Mutating an antibody Fv against the co-chaperonin GroES

The target was the bacterial co-chaperonin GroES: MKIRPLHDRVIIKRKEAESKSAGGIVLTGSAAGKSTRGKVLAVGNGRILDNGETKPLDVKIGDIVIFNDGYGVKVEKIDNDEVLIMSESDILAIVEK

The starting antibody Fv was: VH: QVQLVQSGAEVKKPGSSVKVSCKASGGSVSELGISWVRQAPGQGLEWMGWIFPKYNAKNYAQKFQGRVIITADESSNTAYMELNSLKSEDTAVYYCAKAFDDGGEFYLLLLDGPLDIWGQGTMVTVSS VL: DIVLTQTPLSLPVSLGDQASISCRSSQSILDVFGHDTLHWYLQKPGQSPKLLIYKVSNRYSGVPDRFSGSGSGTDFTLKISRVEAEDLGVYFCSQSNDDYPGTFGAGTKLELK

Structure prediction before any mutation:
Amino acid sequence: MKIRPLHDRVIIKRKEAESKSAGGIVLTGSAAGKSTRGKVLAVGNGRILDNGETKPLDVKIGDIVIFNDGYGVKVEKIDNDEVLIMSESDILAIVEK
Amino acid sequence: QVQLVQSGAEVKKPGSSVKVSCKASGGSVSELGISWVRQAPGQGLEWMGWIFPKYNAKNYAQKFQGRVIITADESSNTAYMELNSLKSEDTAVYYCAKAFDDGGEFYLLLLDGPLDIWGQGTMVTVSS
Amino acid sequence: DIVLTQTPLSLPVSLGDQASISCRSSQSILDVFGHDTLHWYLQKPGQSPKLLIYKVSNRYSGVPDRFSGSGSGTDFTLKISRVEAEDLGVYFCSQSNDDYPGTFGAGTKLELK
Repeated sequence: MKIRPLHDRVIIKRKEAESKSAGGIVLTGSAAGKSTRGKVLAVGNGRILDNGETKPLDVKIGDIVIFNDGYGVKVEKIDNDEVLIMSESDILAIVEK
Repeated sequence: QVQLVQSGAEVKKPGSSVKVSCKASGGSVSELGISWVRQAPGQGLEWMGWIFPKYNAKNYAQKFQGRVIITADESSNTAYMELNSLKSEDTAVYYCAKAFDDGGEFYLLLLDGPLDIWGQGTMVTVSS
Repeated sequence: DIVLTQTPLSLPVSLGDQASISCRSSQSILDVFGHDTLHWYLQKPGQSPKLLIYKVSNRYSGVPDRFSGSGSGTDFTLKISRVEAEDLGVYFCSQSNDDYPGTFGAGTKLELK
């Protein structure tokens, strides 16, 4: 019962935004904006090219990414968890360690 | 039921390399998250890295980055761990182990999950 | 790296005793879905580790119900209600959160008095 996105799509879990100020004061929901960082939960098999071959994604399961939280990002509820489904093109950067 | 069988014990000199095999049966190695864990004599367990061949994904513990290479060969249904530039402190039993699939919706939970099926271990001794 | 501190390091028992082993993490071990990723293994002499408990309190298949796990935050406990000879060996806790490499505690040797 695994969920796999199609083509060059990825499924991510948004990382929680910092809910405290630098002084440790707890911020309310309106002050703690939504994070644009996420953990990659699943990746598609890749983009199907004109010649029929599949170009794998550069993004891998387990990566921390910075993404463009705009049009084309689908919010979905799976097993009581909110996840984001987006194209690889909506991912701006991989946070390397 | 998946089973993992490892290659035999090895004795190596400092500066050399070792490549330990881990053959899967009862399932395809490409469908498994395989971790490598070592245990020095009388010591605890130390995570080295993992591979999930289906997603061409692997990760190495920072301590071993640059010295360890974890691979899988689908045709032989075998995972491998190669450790280079061996030192005496690399003397240990090396285990491969399968990540436990508890039925969750995402493969991420398999990569960082507990290890339910372990190989028998491979003793690697590094001595002059 | 997240350090797991097990206490005690050696636990002498008589058969039939209750045994309790503690594991404390140096920081949160929650996964991205908010589950504590604390697991317990038993390694008998000359054998590979065997999974007993995963995600704090879930018994792995075939593990007797005399084994139970509990805890939250950074403090976790494994209990054996009635120790049997087959339970002797070294118990390891481990964590597998999403942000750091997996780590193991140093082990607790359960042995006869």

The site was a hydrophobic patch, mostly on strands, comprising Ile3, Ile11, Leu41, Ile61, Ile78 and Val83. Around it lay Lys2, Lys13, Lys15, Lys39, Asp79 and Asp81. CDR-H3 covered the patch, while CDR-L1 and CDR-L3 met its charged rim.

Antibody residues carry H: or L: for the heavy or light chain, target residues have no prefix, and numbering is sequential along each chain. All structures and binding effects here were computed, and none was measured. Each trial began from the best design so far, called the template.

The first variant, with proline in place of H:Glu105, gained predicted affinity. This CDR-H3 glutamate had sat close to the like charge of Asp79. Proline kept the backbone hydrogen bond to Ile3 and the packing against Ile3 and Ile78, and also rested against Asp79, so relief of repulsion was a plausible cause. This became the template.

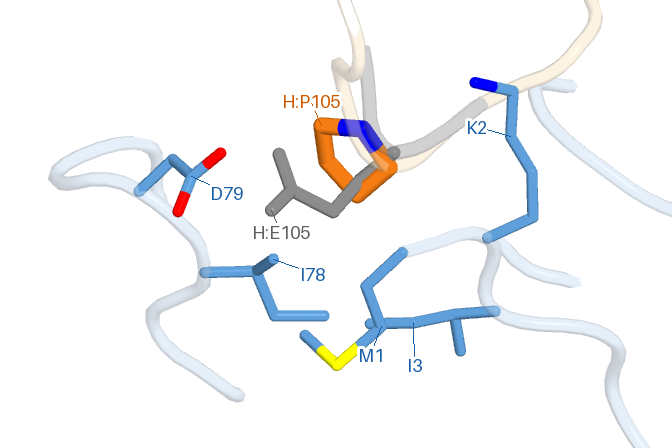
Proline (orange) in place of H:Glu105 (gray), with target residues including Ile3, Ile78 and Asp79 in blue. Only one of the repeated predictions is pictured each time, with dashes for its possible hydrogen bonds; a bond that most other predictions lack is treated as absent in the text.

Tyrosine in place of H:Gly103 appeared detrimental to modelled binding. The glycine, also in CDR-H3, had made a backbone hydrogen bond with Met1, whereas tyrosine only grazed Lys2. The salt bridge from H:Asp101 to Lys2 went too, suggesting that the ring disturbed the surrounding loop.

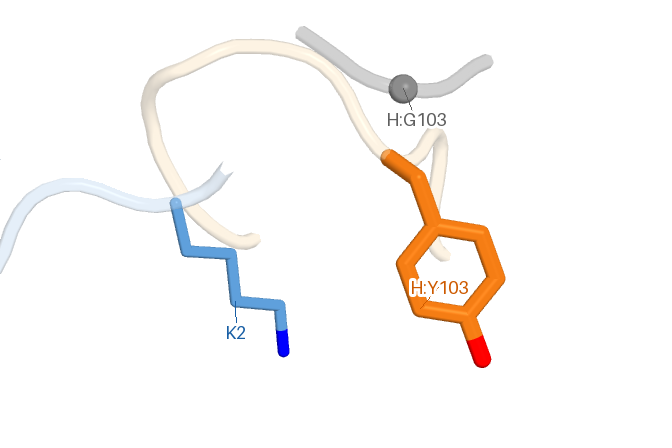
Tyrosine in place of H:Gly103, shown with Lys2.

With isoleucine in place of L:Phe33 and glutamine in place of L:Asp99, predicted affinity turned out lower. In CDR-L1, phenylalanine had touched Lys13, Leu41 and Asp81, but isoleucine reached only Asp81. In CDR-L3, the neutral glutamine gave up salt bridges to Lys15 and Lys39. Either loss could have been responsible.

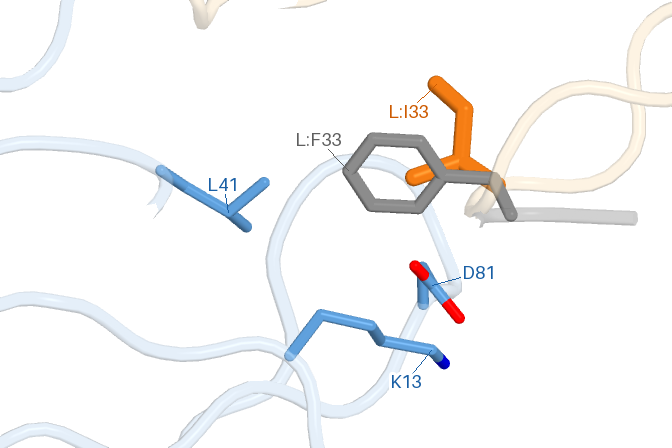
Isoleucine in place of L:Phe33, with Lys13, Leu41 and Asp81.

The short version for valine in place of H:Leu108 plus lysine in place of L:Phe33 was that worse binding was expected. The CDR-H3 leucine had spanned Lys39, Leu41 and Ile61, and the shorter valine kept only Leu41. The lysine formed a salt bridge with Asp79 but abandoned Lys13 and Leu41. The new charge pair apparently could not repay the lost packing.

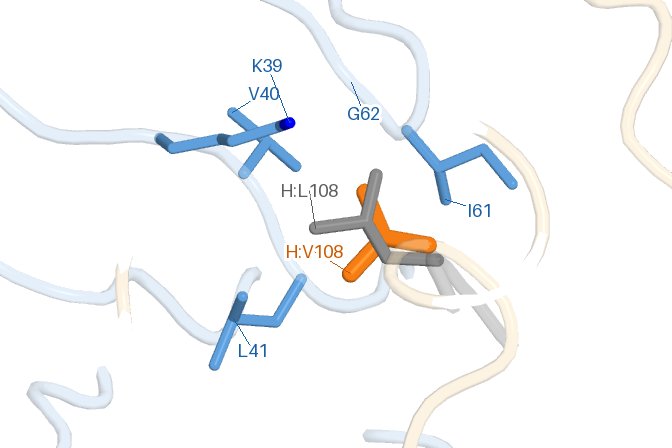
Valine in place of H:Leu108, with Lys39, Leu41 and Ile61.

Put simply, glycine in place of H:Tyr55 with asparagine in place of H:Asp101 left the modelled binder sticking about as before. In CDR-H2, glycine lost the tyrosine's contact with Val43 and scarcely reached Ile61. In CDR-H3, asparagine reduced the Lys2 salt bridge to a hydrogen bond. New backbone hydrogen bonds from H:Tyr107 and H:Leu108 to Leu41 may have compensated. The template stayed as it was.

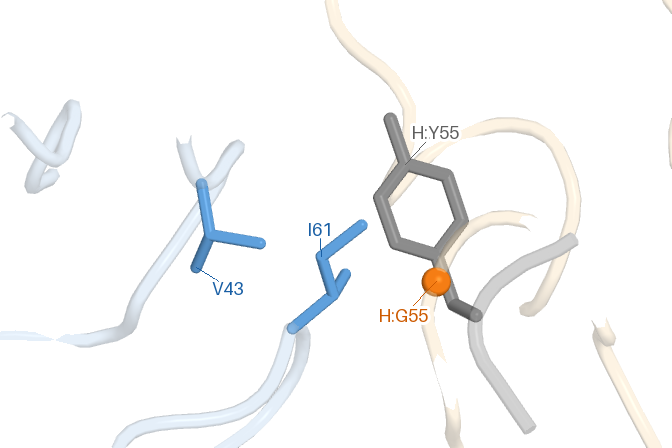
Glycine in place of H:Tyr55, with Val43 and Ile61.

The variant with tryptophan in place of H:Phe106 roughly kept its predicted affinity. Phenylalanine sat in the heart of the patch, against Ile11, Leu41, Ile78 and Val83. Tryptophan held those contacts and added Ile3, so the larger ring seemed to fit, but it offered no clear advantage and was not kept.

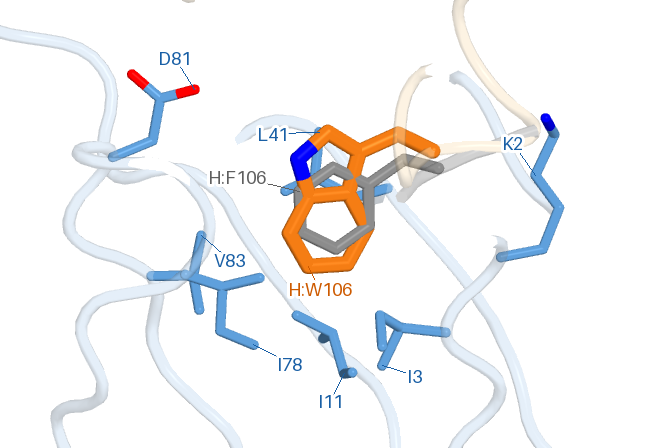
Tryptophan in place of H:Phe106, with Ile3, Ile11, Leu41, Ile78 and Val83.

Arginine in place of H:Tyr107 appeared inconsequential for computed binding. Both side chains lay against Lys2, presumably along its aliphatic stem, and neighbouring H:Leu108 gained a backbone hydrogen bond to Leu41. An aromatic ring seemed optional here, though the template retained it.

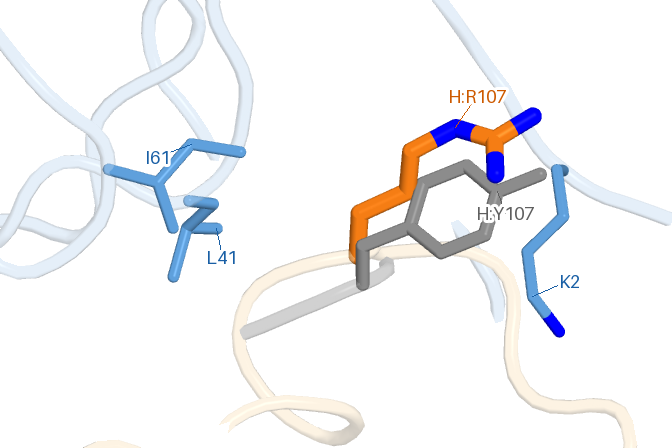
Arginine in place of H:Tyr107, with Lys2, Leu41 and Ile61.

With glutamate in place of H:Asp101 and methionine in place of H:Leu108, computed affinity came out lower. Glutamate preserved the charge but lost the Lys2 salt bridge, and methionine held none of the leucine's contacts steadily. The bridge from L:Asp99 to Lys39 also disappeared. Both mutations were chemically conservative, and the trial could not apportion the cost.

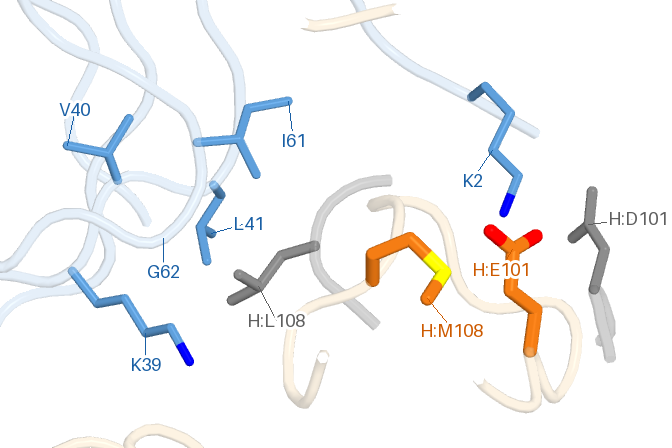
Glutamate in place of H:Asp101 and methionine in place of H:Leu108, with Lys2, Lys39, Leu41 and Ile61.

For tyrosine in place of L:Val32, the prediction in short was little change. The CDR-L1 valine touched Lys13 and Lys39, and tyrosine extended that to Lys15, Gly38 and Ile64. However, Lys39 lost its hydrogen bond with L:Asp98 and its salt bridge with L:Asp99, perhaps cancelling the gain. Valine stayed.

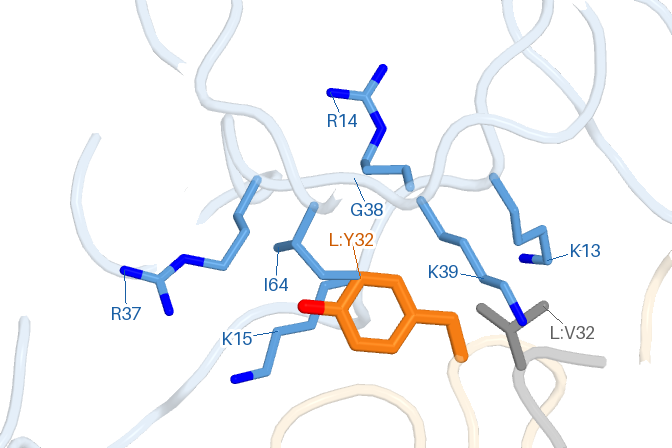
Tyrosine in place of L:Val32, with Lys13, Lys15, Gly38, Lys39 and Ile64.

Put simply, methionine in place of H:Phe106 was predicted to make the binder stick far less tightly. The complex could no longer be placed reliably, leaving no new contacts to interpret. Since tryptophan had been tolerated, the patch around Ile11 and Leu41 probably needed a broad, rigid ring, which a flexible hydrophobic chain could not supply.

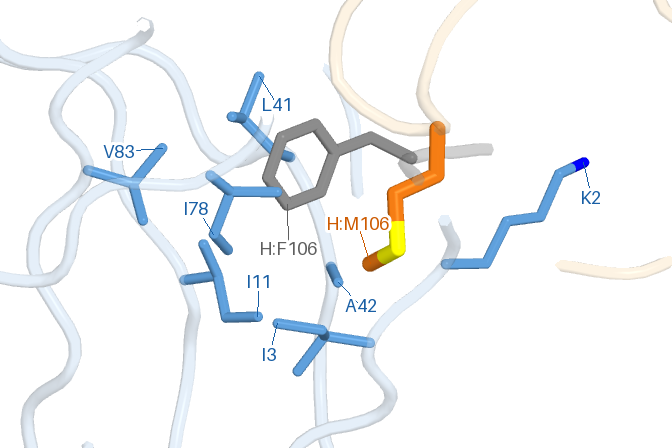
Methionine in place of H:Phe106, with Ile11, Leu41, Ile78 and Val83.

The variant carrying tyrosine in place of L:Asp98 held about the same predicted affinity. This CDR-L3 position still lay against Lys39 and now reached Gly62, but its backbone hydrogen bond to Lys39 went, as did the bridge from L:Asp99 to Lys15. It looked like an even trade and was not adopted.

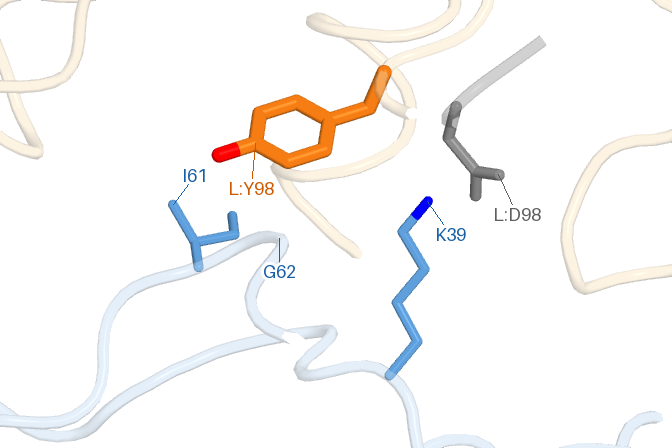
Tyrosine in place of L:Asp98, with Lys39, Ile61 and Gly62.

Methionine in place of H:Pro105 together with glutamate in place of H:Phe106 appeared harmful to predicted binding. Methionine touched Ile78 and Val83 but lacked the backbone bond to Ile3, glutamate found no lasting partner, and the antibody shifted. A charge facing the hydrophobic patch was a likely culprit, although it was not tested alone.

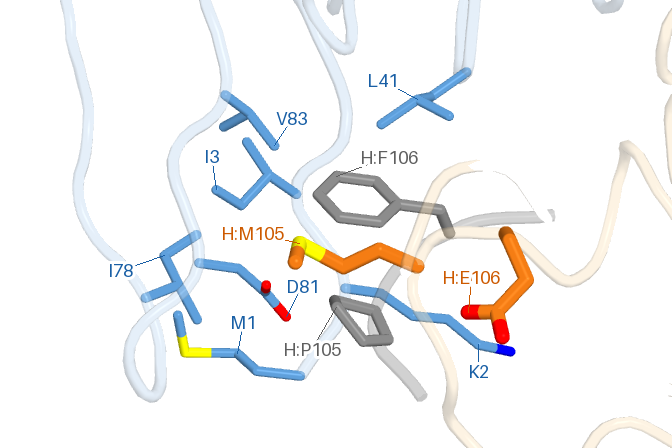
Methionine in place of H:Pro105 and glutamate in place of H:Phe106, with Ile3, Leu41, Ile78 and Val83.

Modelled affinity with tryptophan in place of H:Gly103 turned out lower. The glycine's bond to Met1 vanished with no stable contact replacing it, the binder moved, and H:Pro105 lost its backbone bond to Ile3. As with tyrosine, the loop seemed to need glycine's small size or backbone freedom.

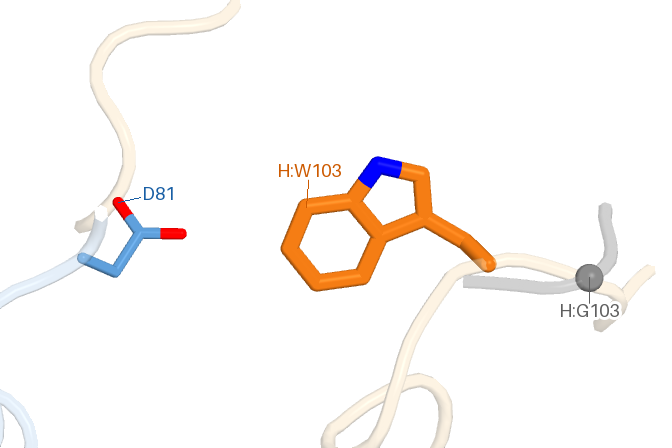
Tryptophan in place of H:Gly103, with Asp81 and the previous binder superimposed on the new pose.

The short version for leucine in place of H:Tyr55 was better predicted binding. Leucine kept the contact with Ile61 and dropped the one with Val43, so the contacts did not explain the gain. The mutation joined H:Pro105 in the template.

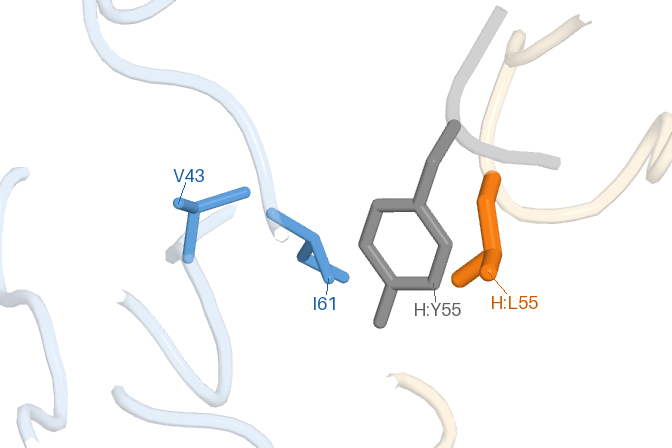
Leucine in place of H:Tyr55, with Val43 and Ile61.

In plain terms, glutamine in place of H:Leu108 left the binder holding about as tightly in the prediction. The leucine's packing against Lys39, Leu41 and Ile61 was lost, but H:Leu109 took up Lys39, and H:Phe106 added Ala42 and a backbone hydrogen bond to Lys2. Neighbours apparently could cover for this leucine, a reason not to blame it alone for the earlier paired losses. Glutamine was not kept.

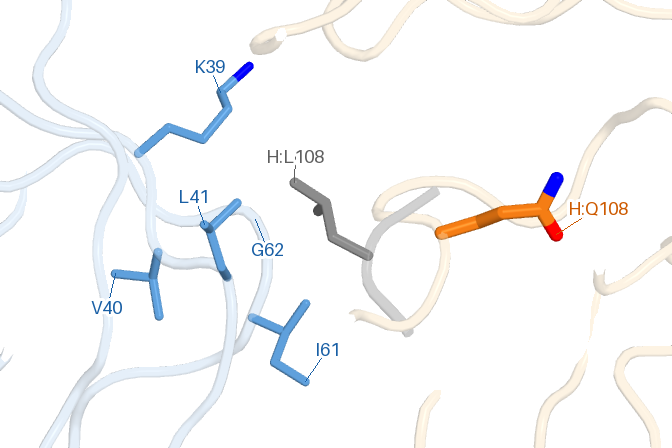
Glutamine in place of H:Leu108, with Lys39, Leu41 and Ile61.

The variant with isoleucine in place of H:Asp112 and arginine in place of L:His35 gained computed affinity. Neither original residue had touched the target consistently, nor did the new CDR-H3 isoleucine. The arginine reached from CDR-L1 to form a salt bridge with Asp81. Meanwhile H:Leu108 gained a backbone bond to Leu41, H:Leu110 met Lys2, and H:Leu55 left Ile61. The salt bridge was an attractive explanation, but an indirect effect of isoleucine on the loop remained possible. Both mutations entered the template.

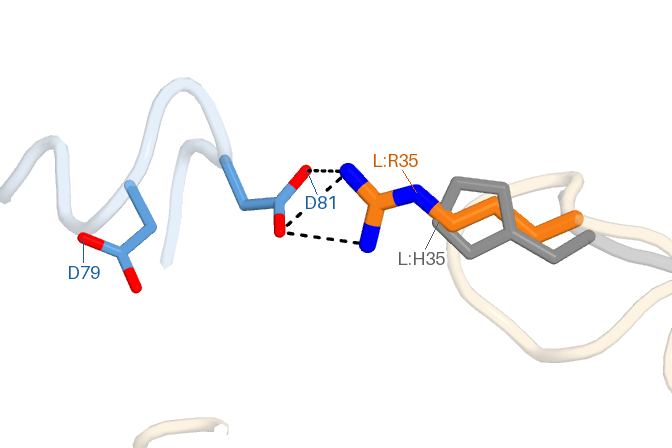
Arginine in place of L:His35, with Asp79 and Asp81.

Proline in place of H:Tyr107 appeared to matter little for predicted binding. Tyrosine had by then been lying against Lys2 and Arg4, whereas proline met Ala42 and Ile61. One set of contacts seemed to substitute for the other, and the template was unchanged.

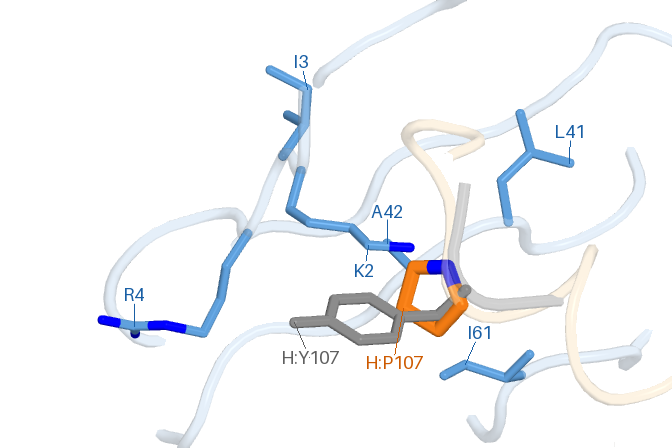
Proline in place of H:Tyr107, with Lys2, Arg4, Ala42 and Ile61.

The best design overall carried H:Leu55, H:Pro105, H:Ile112 and L:Arg35. It was predicted to bind far better than the start, with moderate confidence in the modelled interface.

Its sequence was: VH: QVQLVQSGAEVKKPGSSVKVSCKASGGSVSELGISWVRQAPGQGLEWMGWIFPKLNAKNYAQKFQGRVIITADESSNTAYMELNSLKSEDTAVYYCAKAFDDGGPFYLLLLIGPLDIWGQGTMVTVSS VL: DIVLTQTPLSLPVSLGDQASISCRSSQSILDVFGRDTLHWYLQKPGQSPKLLIYKVSNRYSGVPDRFSGSGSGTDFTLKISRVEAEDLGVYFCSQSNDDYPGTFGAGTKLELK

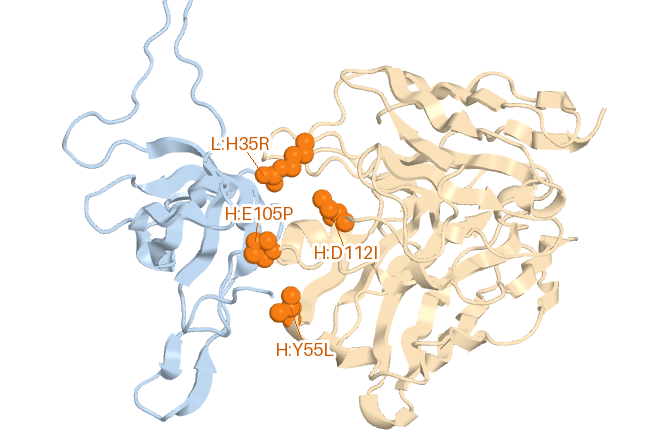
The final complex, with GroES pale blue, the antibody pale orange and the mutated side chains as orange spheres.

Against this target, the predictions favored an aromatic ring at H:106, seated on Ile11, Leu41, Ile78 and Val83. Nearby they favored glycine at H:103 and proline at H:105, which kept the backbone pairing with Ile3 without putting an acid beside Asp79. On the rim, the preferred design matched charges, with aspartates at H:101, L:98 and L:99 facing Lys2, Lys15 and Lys39, and arginine at L:35 facing Asp81, though that arginine was tested only alongside H:Ile112. It also retained phenylalanine at L:33 against Lys13 and Leu41, and had leucine at H:55. There was more latitude at H:107, L:32 and L:98, and H:108 accepted glutamine as well as leucine. The predictions argued against removing the ring at H:106, adding bulk at H:103, or giving up packing and rim salt bridges together.